Biochemist: The target is a bacterial acyl-CoA thioesterase: MNSDENKRIIETSFHVRYAETDAMAVVHHANYLIYFEEGRSQYMRDIGSDYAHIEASGFQLPVTETGIRYVGSLRYGQLATVRTWLEENRSRRVTFAYEVMNNESDKVLVSGFTRHVWTDTKGRVTRMPEEWKKLFESNFPA

The starting design is a 72-residue minibinder: SEALVERILELLKRGEMSVSAAAVIIQFYIDHDPDKFPEEMKEMLEKMKATSDRAEIIRIVEDFLAEVRRLN

How does it sit?

Structural biologist: All the structures and binding effects here are computed predictions, not measurements. Binder helix 1 lays L4 on target A30 and I8 on target I34, while its R7 forms a salt bridge with target E38. The following loop meets target E37, S41, R45 and Y51. Helix 2 sets I25 and F28 around target L33, and its S20 hydrogen-bonds to the backbone of target V63. Farther along, binder S52 and R54 reach target Q60 and E55.

Biochemist: That design is our baseline. L4V/M17V changes the leucine on target A30 and the loop methionine on target E37. What does it do to the strength of the complex?

Structural biologist: It is predicted to weaken it. No reliable pose emerges. Valine may be too short at either site, but the two effects can't be separated.

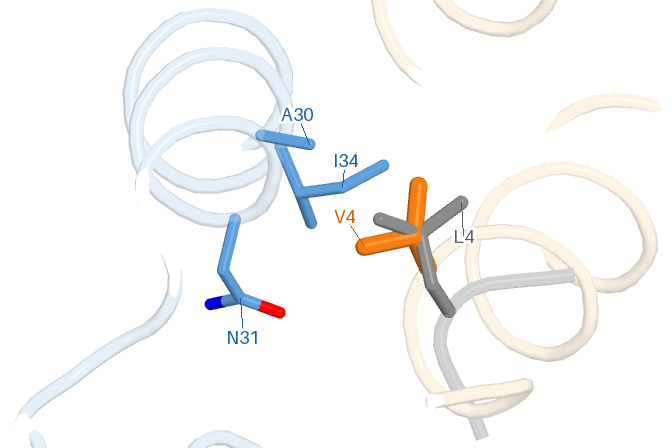
L4V near target A30, N31 and I34, with the old side chain gray, the new one orange and target residues blue. Here and below, any dashes link polar atoms that lie close in one sampled model; the description keeps to bonds found in a majority of the models.

Biochemist: L4M/I8E replaces the helix 1 residues resting on target A30 and I34. Is it an upgrade for binding?

Structural biologist: No, a large predicted downgrade, with the binder's placement uncertain. I suspect the cost of putting a charge against hydrophobic target I34, though methionine may contribute.

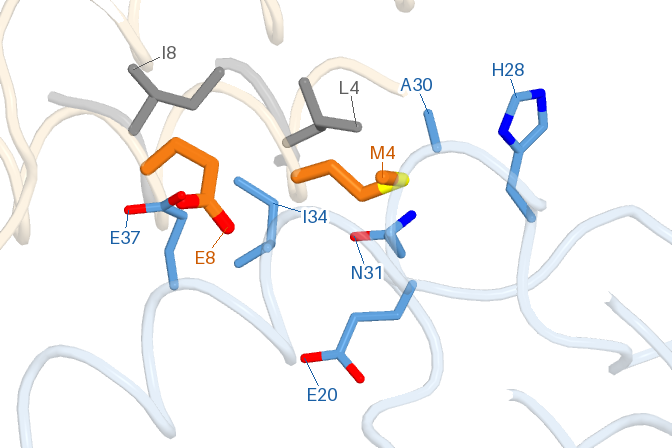
L4M/I8E laid onto the baseline's pose, with target A30, I34 and E37.

Biochemist: I25W changes the helix 2 isoleucine lying against target L33 and I34. True or false: mutant and baseline bind about equally?

Structural biologist: False; the mutant is predicted to bind far worse. There is no trustworthy pose to inspect, but tryptophan is probably too bulky here.

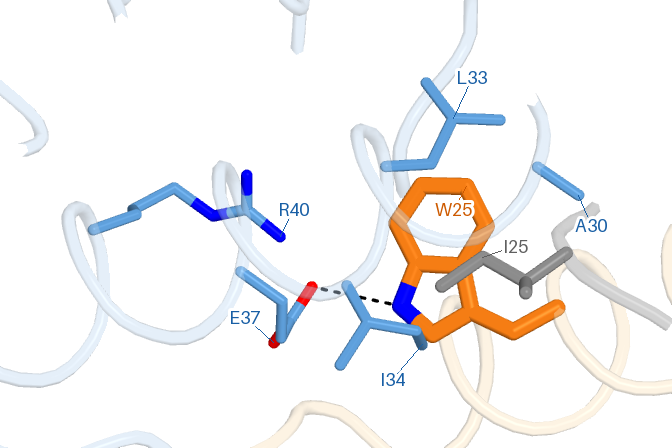
I25W with target L33, I34 and E37.

Biochemist: R14, on helix 1, only grazes target D50. Would R14Y bind more weakly or more strongly?

Structural biologist: Probably neither; the predictions are roughly equal. Tyrosine finds no lasting contact, suggesting that this position contributes little. R14 stays.

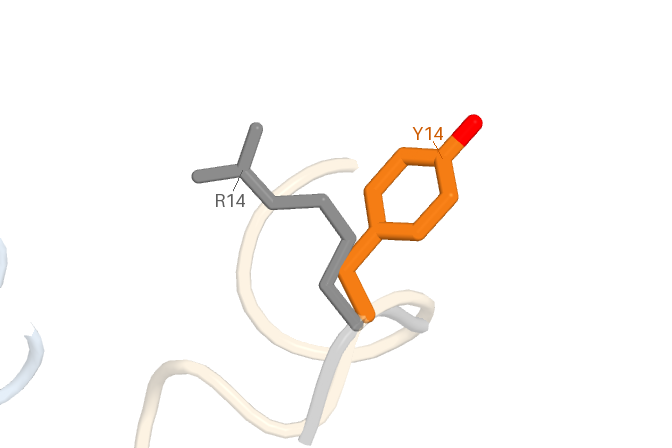
R14Y, with no target residue close enough to draw.

Biochemist: I8 touches target I34, and F28 covers target H29, A30 and L33. Is I8V/F28Y tolerated without loss of affinity?

Structural biologist: No, predicted affinity is lost. Tyrosine keeps the ring's contacts and adds a hydrogen bond to target Y70, but valine hardly reaches target I34. The lost packing may outweigh the new bond.

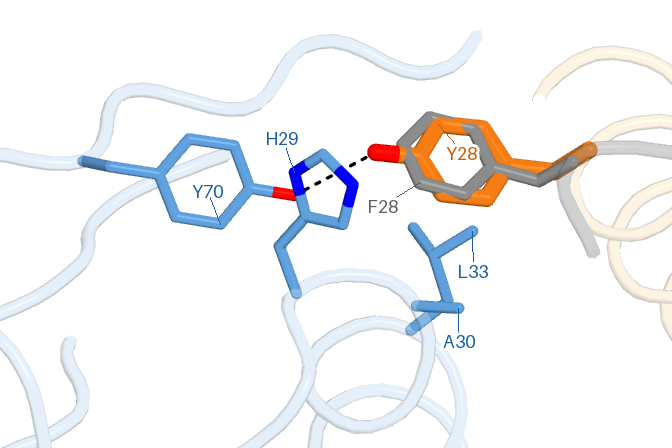
F28Y with target H29, A30, L33 and Y70.

Biochemist: Loop residue S18 leans on target Y51. What does S18D do to the complex?

Structural biologist: It strengthens it greatly in the prediction and becomes the baseline. Aspartate still touches target Y51 and hydrogen-bonds to the backbone of target L61, while binder G15 gains a backbone bond to target A52. Better anchoring of the loop plausibly outweighs the negative charge of target E55 nearby.

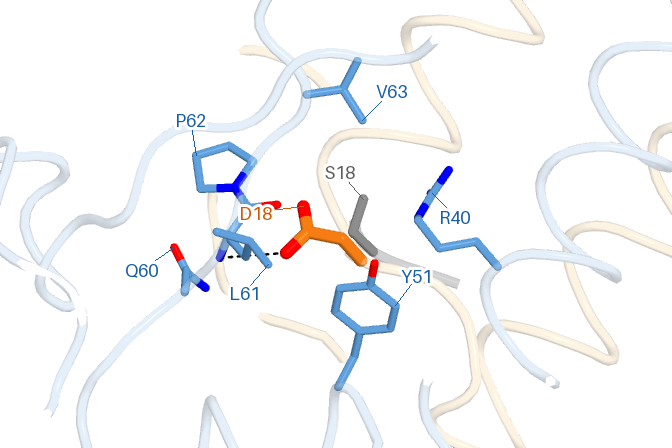
S18D with target R40, Y51 and L61.

Biochemist: H32, on helix 2, has no consistent partner on the target. Is H32E an upgrade?

Structural biologist: No, computed binding moves sideways, so H32 stays. Glutamate hydrogen-bonds to target H28 and the backbone of target A30, but those bonds may only repay the cost of shedding water.

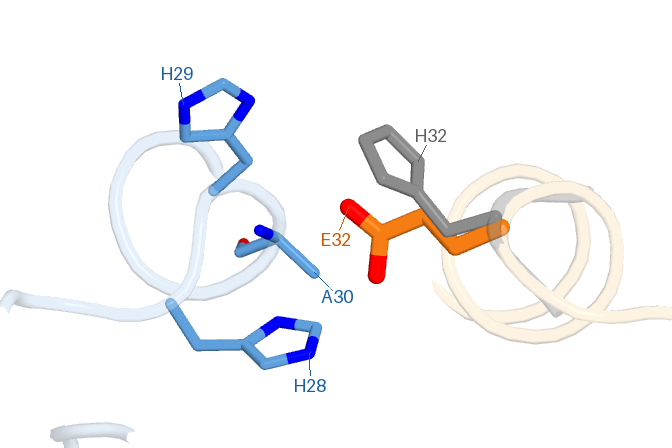
H32E with target H28, H29 and A30.

Biochemist: In this baseline, I25 contacts target L33, I34 and E37, and F28 contacts target A30, L33 and I68. True or false: I25Q/F28L leaves binding about the same?

Structural biologist: False; predicted binding is far worse, and no dependable pose results. A polar amide and the loss of a ring together probably spoil the hydrophobic face of helix 2.

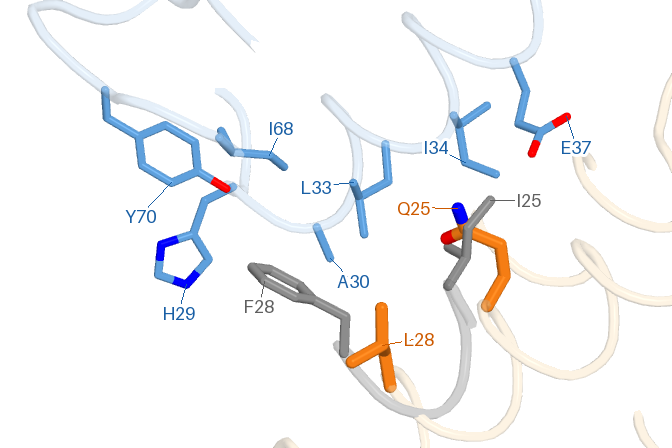
I25Q/F28L with target A30, L33, I34, E37 and I68.

Biochemist: M17Y/H32Y replaces the methionine on target E37 and that unpartnered histidine. Weaker or stronger?

Structural biologist: Much weaker, by prediction. Y17 still meets target E37 and Y32 reaches target H29, but binder G15 loses its backbone bond to target Y51, and I25 leaves target E37. A ring at 17 may displace the loop, though neither change is tested alone.

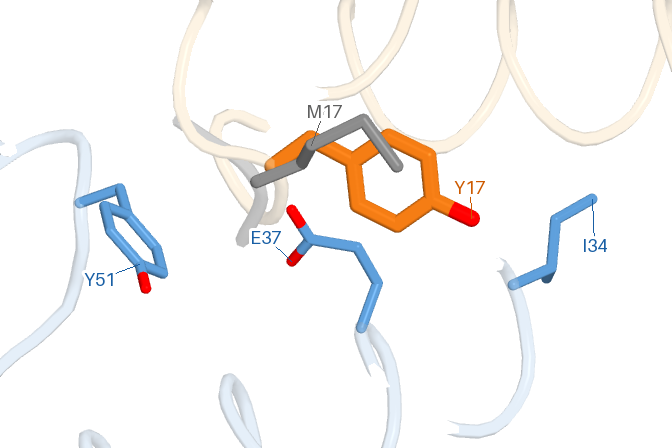
M17Y with target I34, E37 and Y51.

Biochemist: L4 now touches target A30 and I34, and the backbone of loop residue S52 bonds to target Q60. Does L4V/S52Y preserve affinity?

Structural biologist: No, modelled affinity falls. Both keep their contacts, with valine adding target N31 and tyrosine lying against target Q60 and G123, so the contacts don't explain it. Both mutants containing L4V fare worse, which casts suspicion on valine without isolating it.

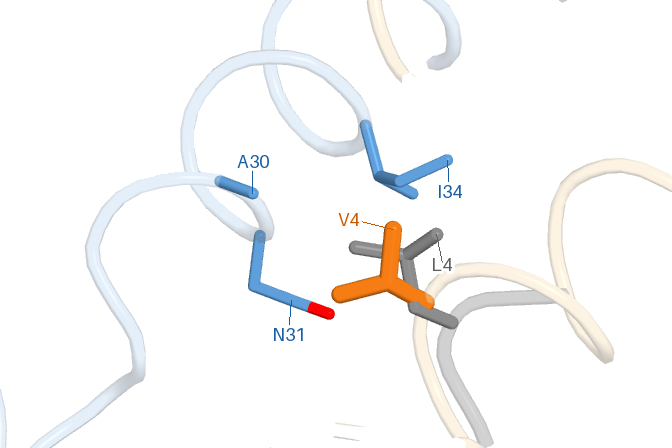
L4V with target A30, N31 and I34.

Biochemist: L11 on helix 1 brushes target E37 and E38, while V24 on helix 2 rests on target V63. How does L11R/V24E affect the complex?

Structural biologist: It is expected to weaken it. Arginine gains a salt bridge to target E37 and a hydrogen bond to target S41, but approaches positive target R45. Glutamate puts a charge against target V63, and binder G15 and D18 lose their bonds to target Y51 and L61. Those costs may exceed the gains, even with D18 now pairing with target R40.

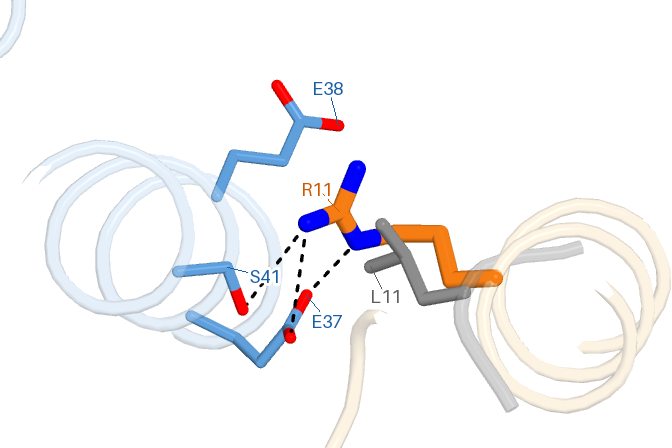
L11R with target E37, E38 and S41.

Biochemist: D18N/S52N changes the loop residues bonded to target L61 and Q60. Is that an upgrade?

Structural biologist: No, a predicted downgrade. N18 keeps the bond to target L61, and N52 adds one to the backbone of target T121, although binder I25 slips off target E37. Perhaps aspartate's charge matters beyond its hydrogen bond, since target R40 is close.

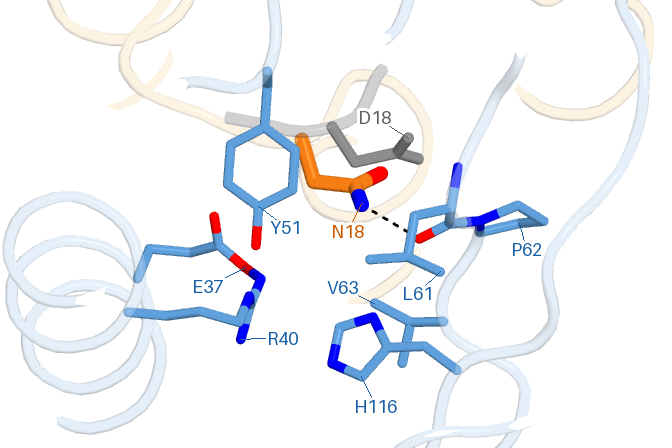
D18N with target E37, R40, Y51 and L61.

Biochemist: V19, at the start of helix 2, skims target E55 and Q60, and S52 has its backbone bond to that glutamine. True or false: V19P/S52N binds about as well as the baseline?

Structural biologist: False; it is predicted to bind better, and both changes carry forward. N52 adds packing and another hydrogen bond to target Q60. P19 scarcely meets target E55, but proline often suits a helix's first turn and may steady it. Either change could be responsible.

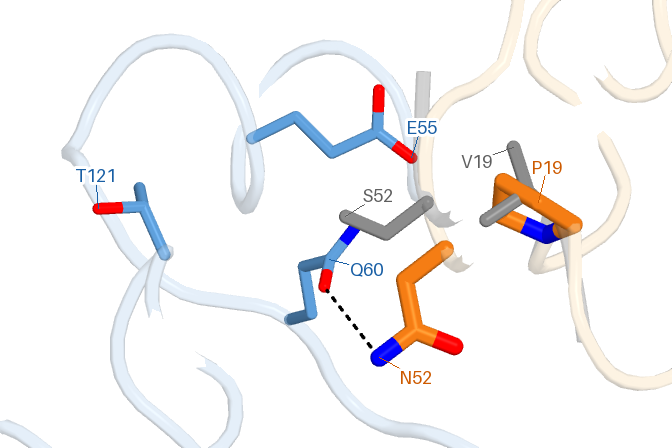
V19P/S52N with target E55, Q60 and T121.

Biochemist: L4H/V24L changes the residues sitting on target A30 and V63. Would binding be weaker or stronger?

Structural biologist: Far weaker, the prediction says. Histidine hydrogen-bonds to target A19 and N31, and leucine extends to target T66. However, D18 loses its bond to target L61, R7 leaves target I34, and F28 leaves target I68. The new side chains may shift the binder off its anchors.

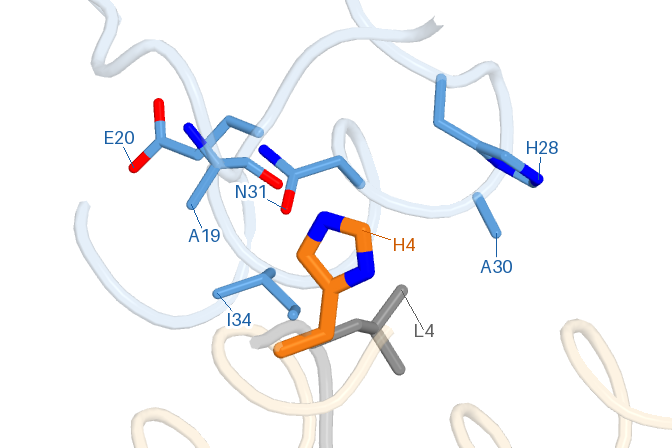
L4H with target A19, E20, N31 and I34.

Biochemist: On helix 2, A21 lightly touches target E37, R40 and V63, and I25 lies on target L33 and I34. Is A21I/I25L tolerated?

Structural biologist: No, computed affinity drops sharply. I21 presses on target E37 and V63, and L25 keeps the old partners, but binder I8, V24 and F28 lose target I34, V63 and I68 respectively. Bulk at 21 may wedge the surfaces apart, though leucine's shape could also matter.

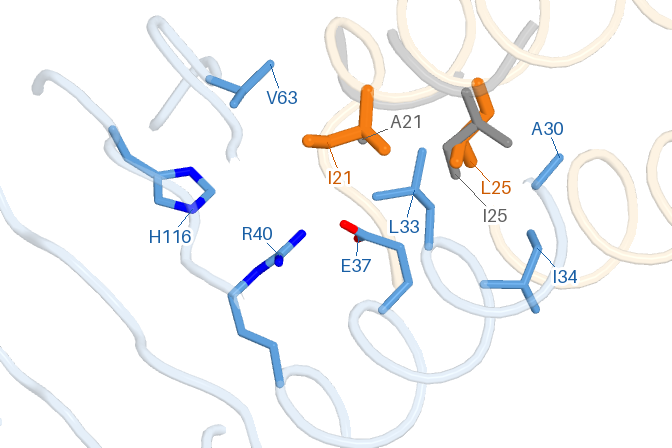
A21I/I25L with target L33, I34, E37, R40 and V63.

Biochemist: D18 engages target Y51 and L61, while S20 touches target P62 and bonds to target V63. What does D18G/S20T do to binding?

Structural biologist: It is predicted to weaken it greatly. Threonine retains serine's contacts, whereas glycine loses target L61 and almost all contact with target Y51. The missing aspartate and a floppier loop are the likelier causes.

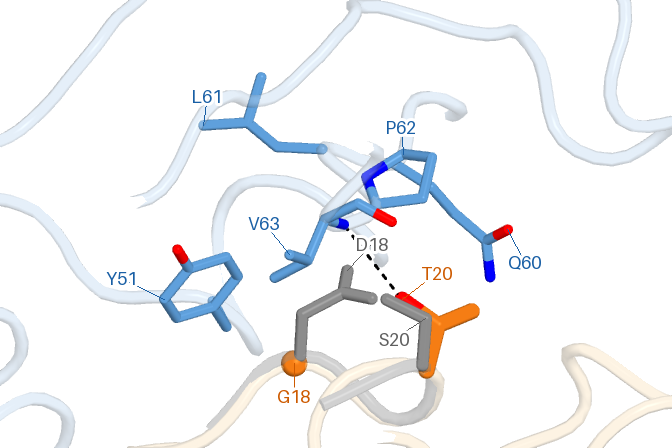
D18G/S20T with target Y51, L61, P62 and V63.

Biochemist: L11 only just reaches target E37, and A21 has those light contacts with target E37, R40 and V63. Is L11M/A21S an upgrade?

Structural biologist: Yes, a predicted upgrade, and it becomes the baseline. Methionine lies along target E37 and E38, and serine hydrogen-bonds to target E37 and R40. A flexible, uncharged chain and a small hydroxyl seem to fit this charged patch without crowding it; the credit belongs to the pair.

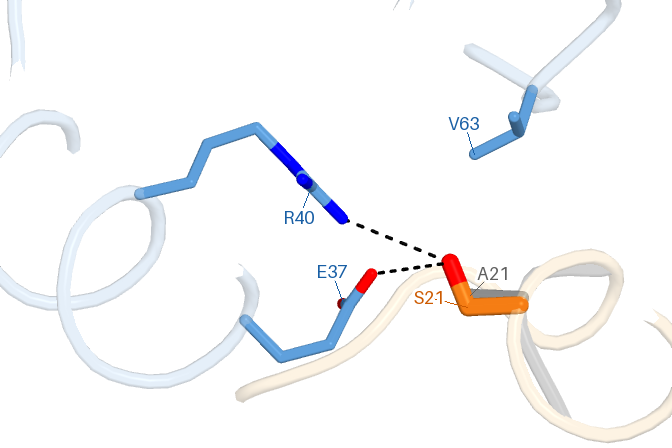
A21S with target E37, R40 and V63.

Biochemist: Loop residue E16 forms a salt bridge with target R45, and D18 still holds target Y51 and L61. True or false: E16S/D18S binds about like the baseline?

Structural biologist: False; modelled binding is far worse. S16 keeps a backbone bond to target S41 and S18 makes one to target E37, but the salt bridge and the bond to target L61 vanish. That fits serine's earlier showing at 18, leaving the share due to E16S uncertain.

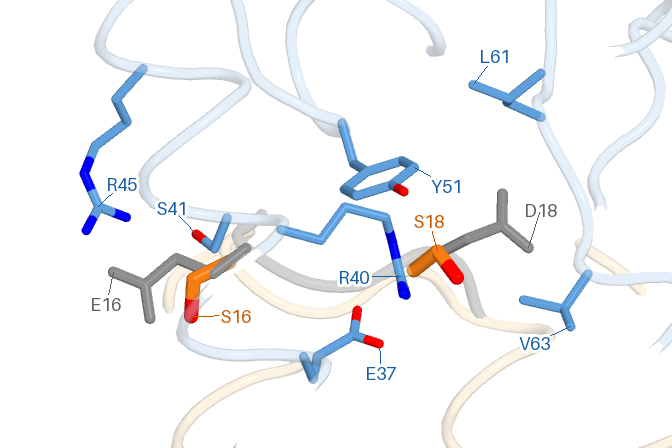
E16S/D18S with target E37, S41, R45, Y51 and L61.

Biochemist: Which design comes out best overall?

Structural biologist: The one carrying L11M/S18D/V19P/A21S/S52N, predicted to bind far better than the start, with a confidently modelled interface: SEALVERILEMLKRGEMDPSSAAVIIQFYIDHDPDKFPEEMKEMLEKMKATNDRAEIIRIVEDFLAEVRRLN

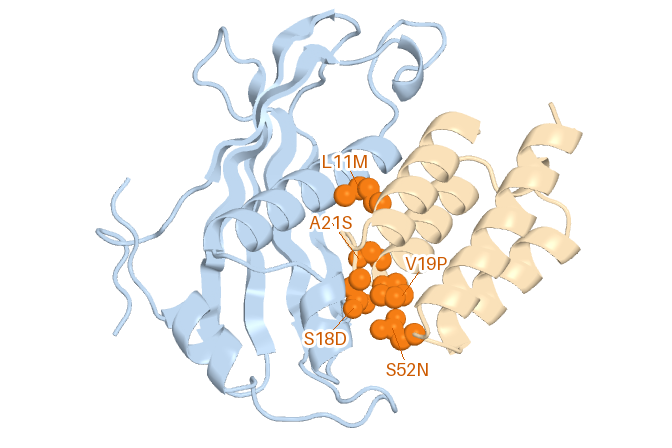
The whole final complex, with the target pale blue, the binder pale orange and side chains that differ from the start as orange spheres.

Biochemist: So what does this target want from a binder?

Structural biologist: The predictions favor a hydrophobic patch beside a well-anchored loop. Binder L4, I8, I25 and F28 cover target A30, L33, I34 and I68. Aspartate at 18, bonded to the backbone of target L61, is the clearest single gain, and binder G15 and S20 also grip the target's backbone.

Around target E37, E38 and R40, they favor flexible methionines at binder positions 11 and 17 and a small serine at 21. Proline at 19 together with asparagine at 52, facing target Q60, also helps, though all these preferences rest on paired changes. Binder R7, E16 and R54 supply opposite charges for target E38, R45 and E55.

They argue against bulk at 17, 21 or 25, shorter or more polar side chains in the hydrophobic patch, and giving up D18. Above all, they disfavor trading existing anchors for new contacts: several mutants add hydrogen bonds and are still predicted to bind worse.